The target was a transcriptional coactivator p15 (PC4) C-terminal domain-containing protein from unclassified Candidatus Altiarchaeales, possibly a single domain of it.

Target sequence: MEYETIKSEYVEYGQNKFLEVSKKKVMPDDTVFYNISKGYYTPEGDRRYQRSIGFPEEKKIVEDLIEKLQAILQD

Starting antibody Fv, numbered sequentially along each chain: VH: QVQLQQSGTELKKPGASVKISCKATGYTFADYPIEWIKQRPGHGLEWIGEIIAFDSDTNYNENFKGKATFTANTSSNTVYMQLSSLTSEDSAVYYCARDGEHNWFAYWGQGTLVTVSA VL: DIVMTQSQKFMSTSVGDRVSVTCKASQNYIIEVAWYQEKPGQSPKTLIYSVSNRYSGVPDRFTGSASGTDFTLTITNVQSEDLAEYFCQQYFSDPLTFGGGTKLEIK

Modelled complex:
């Protein structure tokens, strides 16, 4: 079982930290899911991953997550 | 060659604290987190948390917040775990481990036995 | 928390046999699973990472696989030195969690 990253975007914060938001595919059965990872950059600029949270490829989950993130920004 | 050398066996009384060391050699200390794992007979393995060596950022399992505290000394390539307010439930073998490319544990220390008894 | 369940705590086998140690995750999309071997008197040793990748120096008689939420460590041509406890572990999401372990006894 292998994983292919279809698309990824990065939020960088602090001196050397990132959040990766990605869409991934499980090979060979082609199941697609969303993933959020946290990690850091080494002094040489390489990415090291620490933890991930995966969830199903369902548009409503993403829409709700965006809405809830916007709600906590208001407070 | 990557090696993690832990400090020796500790015998403590309830209410005391203990500080376990994990000295890393054979790789660039700043590049990898060090993980801490607790093993009690009959209770398997529990992840305590991790420390990123170069900036001392820490991430604790909720069950160990307030119990365990991690620190690092980059000049000696050593991380430490302090366990506070010891009880008999803290009697265990404690491992440090270095991550592989991701957060699986590629290299394990030899373990440190902590025994808490009145 | 993601619960990793190893339903068989003890297994008995013979040299030359094939044995499968199973581990079930409590949720879908657990894509990062490792297997560790703990021999009596020794610290744990990494066998498998990323479900199916053998760590350096691990004999090819050790194989990892998955189907949905079911993860399997298969040992073919079991040897006497395979007497150990085997743990699965997910490193996909905080907190990292381990299966309860499976002790393999060699007759």
């Amino acid at each position: 079982m292998e994983y292919e990253t279809i698309k990824s975007e990065y939020v960088e914060y602090g001196q050397n930290k990132f959040l990766e938001v990605s869409k991934k595919k499980v090979m060979p059965d082609d199941t697609v899911f969303y993933n959020i990872s946290k990690g850091y950059y080494t002094p040489e600029g390489d990415r090291r991953y620490q933890r991930s949270i995966g969830f199903p490829e369902e548009k409503k989950i993403v829409e709700d997550l965006i809405e809830k993130l916007q709600a906590i920004l208001q407070d | 060659q990557v090696q993690l050398q832990q400090s020796g066996t500790e015998l403590k009384k309830p209410g005391a604290s203990v500080k376990i060391s994990c000295k890393a050699t054979g790789y660039t200390f700043a590049d990898y987190p060090i993980e801490w794992i607790k093993q009690r007979p009959g209770h398997g393995l529990e992840w305590i948390g991790e420390i990123i060596a170069f900036d001392s950022d820490t991430n604790y399992n909720e069950n160990f917040k307030g119990k365990a505290t991690f620190t690092a000394n980059t000049s000696s390539n050593t991380v430490y775990m302090q366990l506070s307010s010891l009880t008999s439930e803290d009697s265990a073998v404690y491992y440090c481990a270095r991550d592989g490319e991701h957060n699986w544990f590629a290299y394990w220390g030899q373990g440190t036995l902590v025994t808490v008894s009145a | 928390d993601i619960v990793m369940t190893q339903s068989q705590k003890f297994m008995s086998t013979s040299v030359g046999d094939r044995v499968s140690v199973t581990c079930k995750a409590s949720q879908n999309y657990i894509i990062e699973v490792a297997w560790y071997q703990e021999k009596p008197g020794q610290s744990p040793k990494t066998l498998i990472y990323s479900v199916s990748n053998r760590y350096s120096g691990v004999p090819d008689r050790f194989t990892g696989s998955a189907s949905g939420t079911d993860f399997t460590l298969t040992i073919t041509n079991v040897q006497s030195e395979d007497l150990a406890e085997y743990f699965c572990q997910q490193y996909f999401s905080d907190p990292l969690t381990f299966g309860g372990g499976t002790k393999l006894e060699i007759k």

All structures and outcomes here were computed, and none was tested by experiment.

The first mutant was H:I52F/L:D94N (H: and L: mark the binder's heavy and light chains; unprefixed residues are the target's). The starting design, which served as the baseline, had no reliable placement on the target, so neither old residue had known contacts. The pair was predicted to be neutral. An aromatic ring in CDR-H2 and a lost charge in CDR-L3 left the placement just as uncertain, and neither was kept.

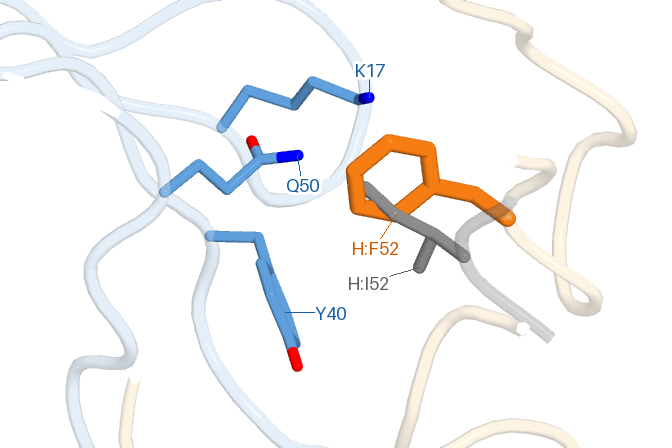
H:I52F near K17, Y40 and Q50, with the old side chain gray, the new one orange and target residues blue. Only one of the repeated predictions is pictured each time, with dashes for its possible hydrogen bonds; the discussion ignores those that don't recur across predictions.

H:D31S/L:F92Y removed a charge from CDR-H1 and added a hydroxyl to CDR-L3, again at positions without assignable contacts. This mutant was predicted to bind better and became the baseline, now with a defined pose. H:S31 lay against T42 and hydrogen-bonded to E44, an acid that might have repelled the old aspartate. L:Y92 stretched along S52, I53 and G54, paired its backbone with that of S52, and hydrogen-bonded to N35 and the G54 backbone. Either mutation, or both, could have been responsible.

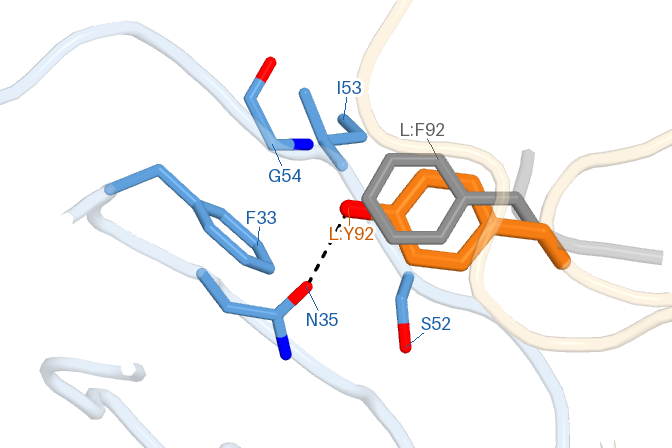
L:F92Y beside F33, N35, S52, I53 and G54.

In H:Y32D/L:V51I/L:Y92T, the residues replaced were H:Y32, which leaned on R48 and hydrogen-bonded to it, L:V51, which touched M1, and L:Y92 on the S52–G54 strand. The mutant was expected to be a much weaker binder and had no dependable pose. Trading both tyrosines for short side chains probably gave up too much contact surface.

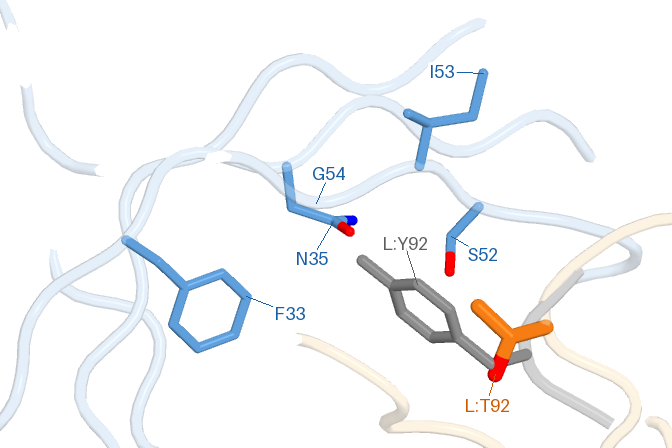
L:Y92T with F33, N35 and the S52–G54 strand.

H:S31W/H:G100D changed the serine beside T42 and E44 and a CDR-H3 glycine that grazed R48. It scored far below the baseline, and the binder could no longer be placed reliably. Tryptophan may have been too large for the serine's site, while any side chain at position 100 might have restricted the loop's backbone.

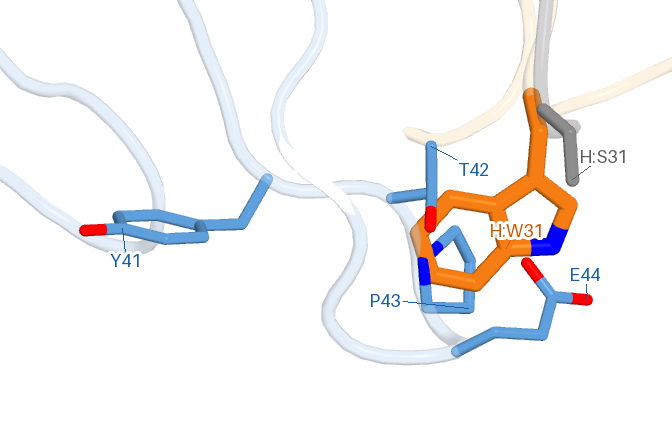
H:S31W laid onto the earlier design's pose, near Y41, T42, P43 and E44.

Next came H:Y32K/L:Y29I. H:Y32 contacted R48, and L:Y29, in CDR-L1, rested on the hydrophobic group F33, F55 and P56. Binding was predicted to diminish sharply, with no settled pose remaining. Lysine would have brought a positive charge toward an arginine, and isoleucine lacked a flat ring for the aromatic patch; both were plausible costs.

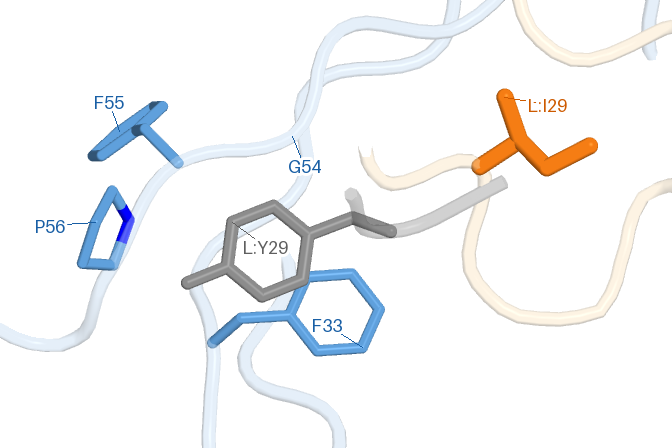
L:Y29I laid onto the earlier design's pose, near F33, G54, F55 and P56.

H:F54H/L:Y92E replaced a CDR-H2 phenylalanine touching N16, Y40 and P43, along with the tyrosine on the S52–G54 strand. The pair was predicted to be strongly deleterious, and the pose became uncertain. Both new residues were more polar, which probably suited neither the ring of P43 nor the uncharged strand surface.

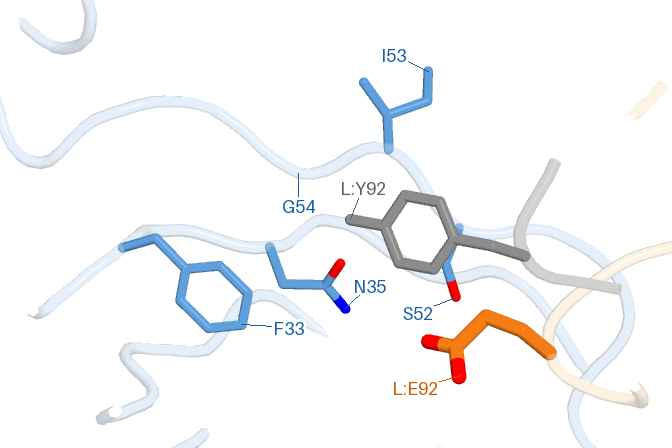
L:Y92E next to F33, N35, S52, I53 and G54.

H:S31R/L:Y92H altered the partner of T42 and E44 and the partner of N35 and S52–G54. This mutant was predicted to bind far worse and lacked a trustworthy pose. Arginine could in principle have paired with E44, but may not have fitted. Histidine kept a ring, though without tyrosine's reach.

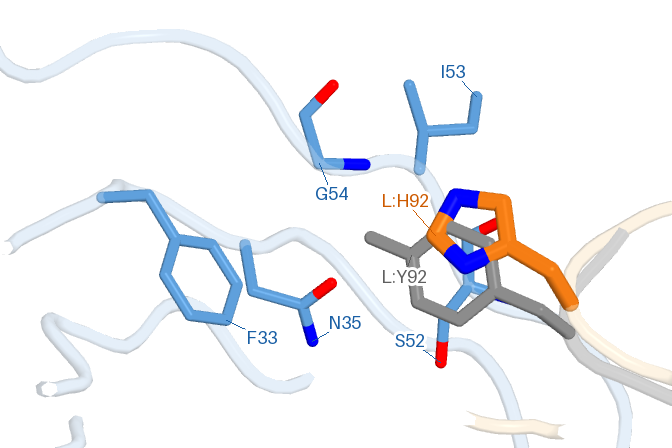
L:Y92H facing N35 and S52–G54, with F33 nearby.

Two conservative changes made up H:D57E/L:Y29F. H:D57, in CDR-H2, formed a salt bridge with K17, and L:Y29 covered F33, F55 and P56. The mutant was expected to be a weaker binder. H:E57 kept the salt bridge, while L:F29 touched F33, G54 and F55 and made a backbone hydrogen bond to Y3. Contacts of L:I31 with F33 and L:L96 with R51 disappeared, so a small shift of the light chain may have been the cost.

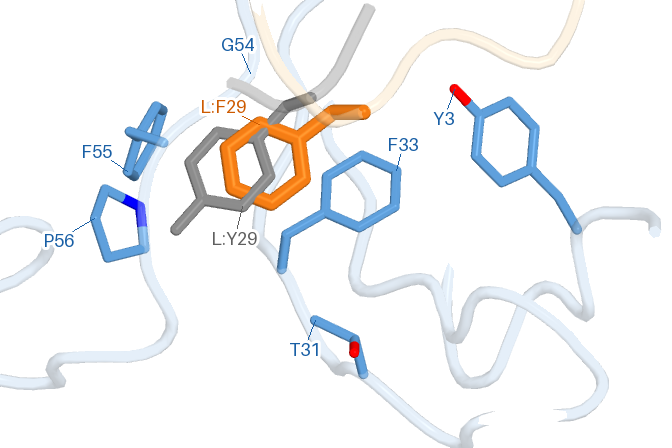
L:Y29F among Y3, T31, F33, G54, F55 and P56.

H:P33L/H:F54L/H:N103G reached all three heavy-chain CDRs. H:P33 sat against Y40, H:F54 against N16, Y40 and P43, and H:N103 against Q50 and R51, hydrogen-bonding to the latter. The mutant was predicted to boost binding greatly and became the baseline. Yet the new residues touched less: H:L33 skimmed Y40 and Q50, H:L54 kept P43, and H:G103 only brushed Y49 and R51. Elsewhere, H:E35 gained a salt bridge with R51, H:E101 reached R48, and L:Y29 gained a backbone hydrogen bond to Y3, though a few other contacts lapsed. Trimming side chains may have let the loops settle differently, but no single mutation could be credited.

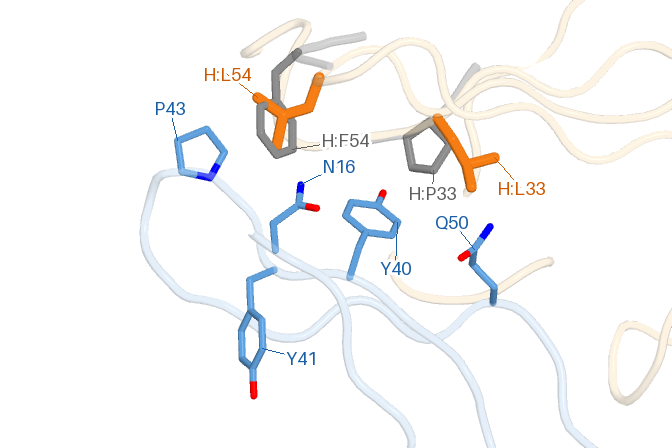
H:F54L and H:P33L with N16, Y40, Y41, P43 and Q50.

In H:E101Q/L:I30L, the old glutamate lay along R48 and the old isoleucine made marginal contact with M1 and Y3. The pair scored below the baseline. Both replacements kept those contacts, but L:I31 lost its backbone hydrogen bond to Y3. That loss, or removing a negative charge beside an arginine, could have accounted for the drop.

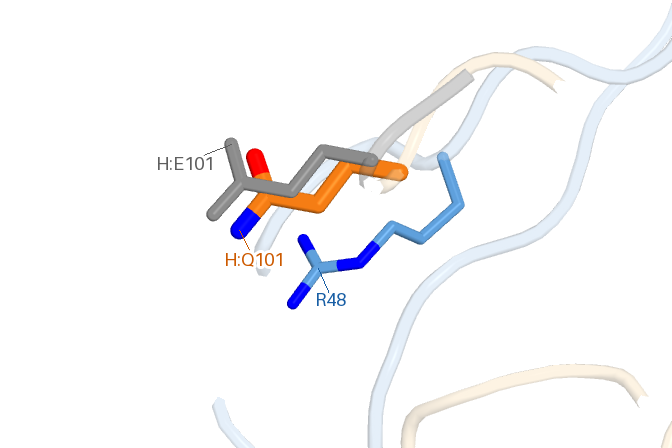
H:E101Q beside R48.

H:D57S/H:G103F changed the aspartate paired with K17 and the glycine near Y49 and R51. It was predicted to bind much worse. H:S57 offered K17 a hydrogen bond in place of the salt bridge. H:F103 spread over R48, Y49 and Q50, and CDR-H1 made some new contacts, but H:E101 lost R48 and H:H102 lost Y49. The large ring may have displaced its neighbors, a reminder that added contacts need not improve a design.

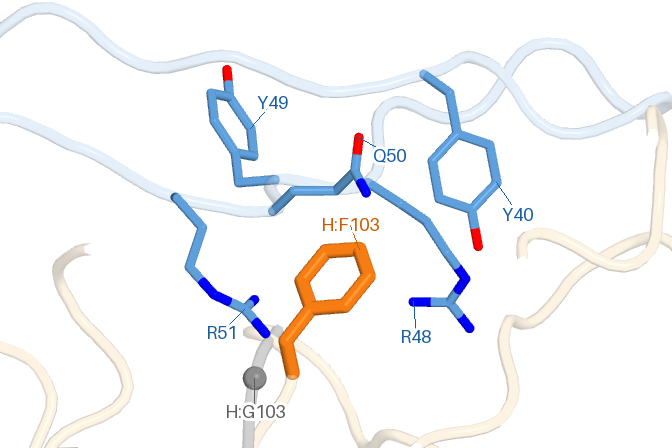
H:G103F near Y40, R48, Y49, Q50 and R51.

Before H:S31F/L:Y29R, the serine touched T42 and hydrogen-bonded to E44 and, through its backbone, R48; the tyrosine touched T31 and F33 and bonded to Y3 through its backbone. The mutant was expected to be a far weaker binder. H:F31 met only P43, and H:L54 and H:E101 lost their partners. L:R29 left F33 and Y3, touching V26 and T31 and forming a salt bridge with the target's D29. That new ion pair apparently could not offset the lost hydrogen bonds and aromatic contact.

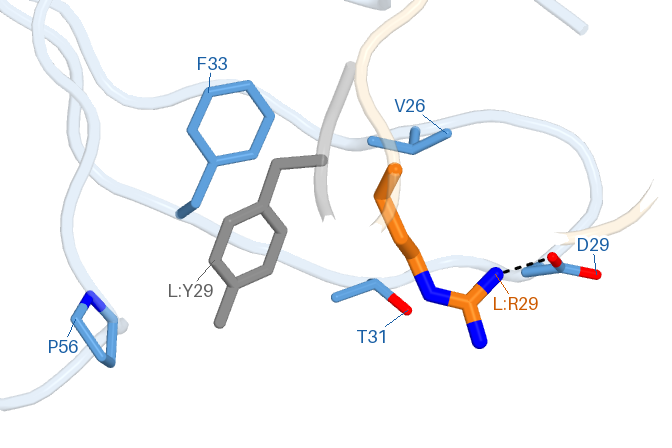
L:Y29R with V26, D29, T31, F33 and P56.

H:T28K/H:I52L replaced a CDR-H1 threonine just within reach of E44 and an isoleucine resting on Y40. The pair was predicted to be beneficial and became the baseline. H:K28 lay along E44 and formed a salt bridge with it, while H:L52 stayed on Y40. Nearby, H:S31 gained a backbone hydrogen bond to Y40, and H:Y32 and H:L33 closed onto R48 and Q50, though H:A30 left P43. The charge pair was an attractive explanation, but the leucine could also have helped seat the loops.

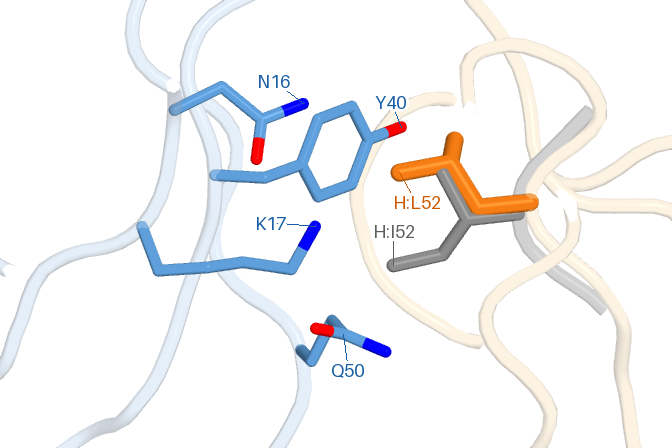
H:I52L near N16, K17, Y40 and Q50.

H:G100S/H:W104Y involved CDR-H3 residues with no lasting target contact. It scored far below the baseline. H:S100 merely grazed R48 and H:Y104 stayed clear of the target, so their own contacts did not explain the result. However, H:E101 lost a salt bridge with R48 and H:H102 lost Y49, suggesting that one or both of the old residues supported the loop's shape.

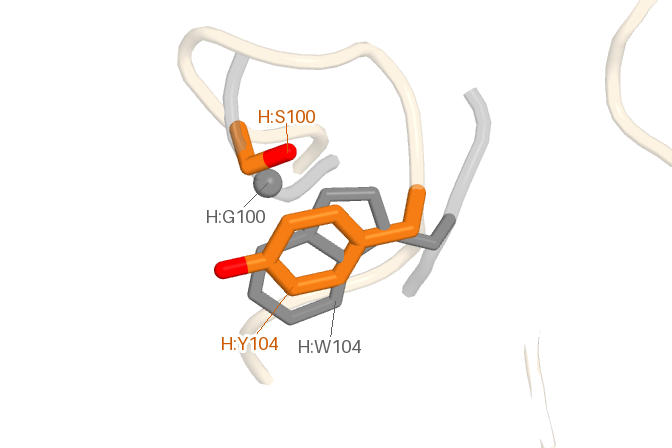
H:G100S and H:W104Y, with no target residue close enough to be drawn.

In H:S56G/L:L96V, the CDR-H2 serine had no steady partner and the CDR-L3 leucine lay against R51. Predicted binding was essentially unchanged, and the baseline was retained. H:G56 remained off the target, and L:V96 still reached R51, so a shorter aliphatic side chain seemed sufficient there.

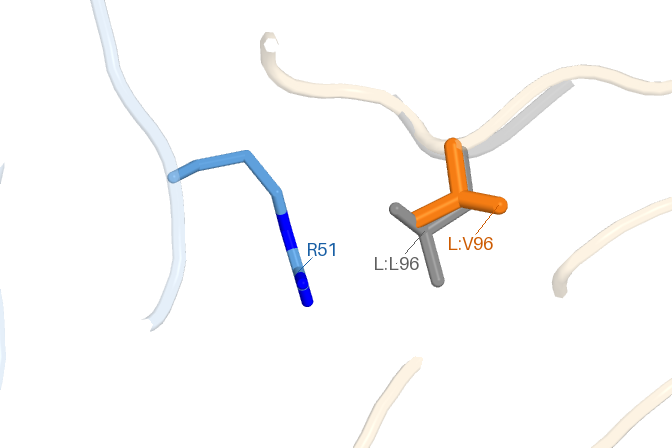
L:L96V beside R51.

H:D57E/L:L96V combined changes at the aspartate paired with K17 and the leucine on R51. It was predicted to be neutral and was not adopted. H:E57 formed salt bridges with both K17 and K38, and L:V96 kept R51. Either acid seemed workable at position 57, which hinted that L:Y29F had caused the earlier decline with H:D57E, although the baselines differed.

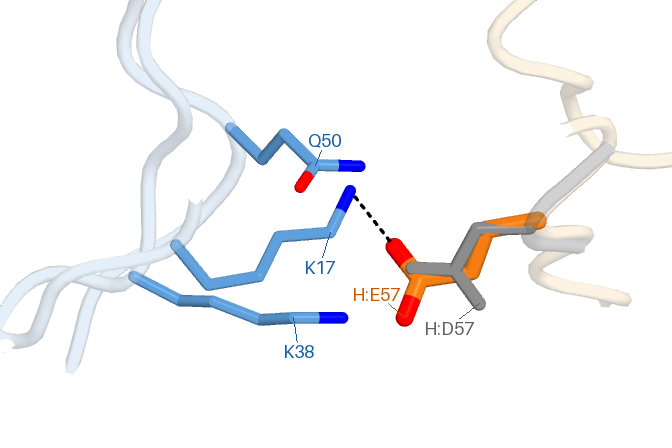
H:D57E with K17, K38 and Q50.

L:Y29I/L:Y92Q/L:L96N replaced the tyrosine at Y3, T31 and F33, the tyrosine at N35 and S52–G54, and the leucine at R51. Binding was predicted to diminish greatly. L:I29 lost touch with the target, while L:Q92 and L:N96 hardly reached S52 and R51. CDR-H3 gained hydrogen bonds to the Y49 backbone but lost its salt bridge with R48. The light chain had probably surrendered its main anchors.

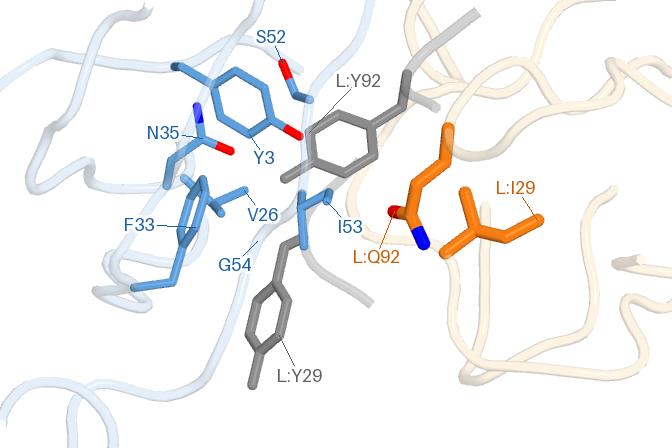
L:Y92Q and L:Y29I with Y3, V26, F33, N35 and S52–G54.

The best design carried H:T28K/H:D31S/H:P33L/H:I52L/H:F54L/H:N103G/L:F92Y. It had a confidently modelled interface and was predicted to bind far better than the start.

Final sequence: VH: QVQLQQSGTELKKPGASVKISCKATGYKFASYLIEWIKQRPGHGLEWIGEILALDSDTNYNENFKGKATFTANTSSNTVYMQLSSLTSEDSAVYYCARDGEHGWFAYWGQGTLVTVSA VL: DIVMTQSQKFMSTSVGDRVSVTCKASQNYIIEVAWYQEKPGQSPKTLIYSVSNRYSGVPDRFTGSASGTDFTLTITNVQSEDLAEYFCQQYYSDPLTFGGGTKLEIK

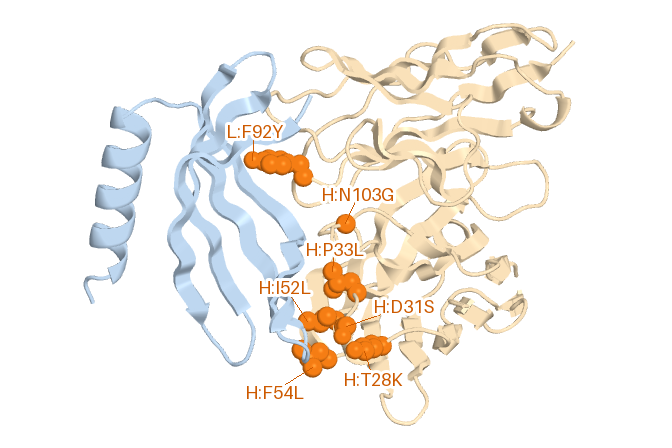
The whole final complex, with the target pale blue, the binder pale orange and side chains that differ from the start as orange spheres.

Taken together, the predictions favored a light chain anchored by tyrosines: L:Y92 along S52–G54 with a hydrogen bond to N35, and L:Y29 on T31 and F33. Every mutant that replaced either one fared worse, though always with other mutations present. L:I31 and L:E32 held the target's N-terminal strand around Y3.

They also favored complementary charges. The basic target residues called for acids: H:D55 and H:D57 for K17, H:E101 for R48, H:E50 and L:D94 for R51, and L:D94 also for K38. The acidic E44 was matched by H:K28 and a small hydrogen-bonding H:S31. Leucines at H:33, H:52 and H:54 covered Y40, Q50 and P43, H:Y32 lay against R48, and H:H102 against Y49 and Q50. Position H:57 appeared to accept either acid, and L:96 either leucine or valine.

The predictions argued against bulky residues at H:31 and H:103, charged residues at H:32, and removing the charge at H:57 or H:101. They also favored keeping H:G100 and H:W104, which probably shaped CDR-H3 without steadily touching the target.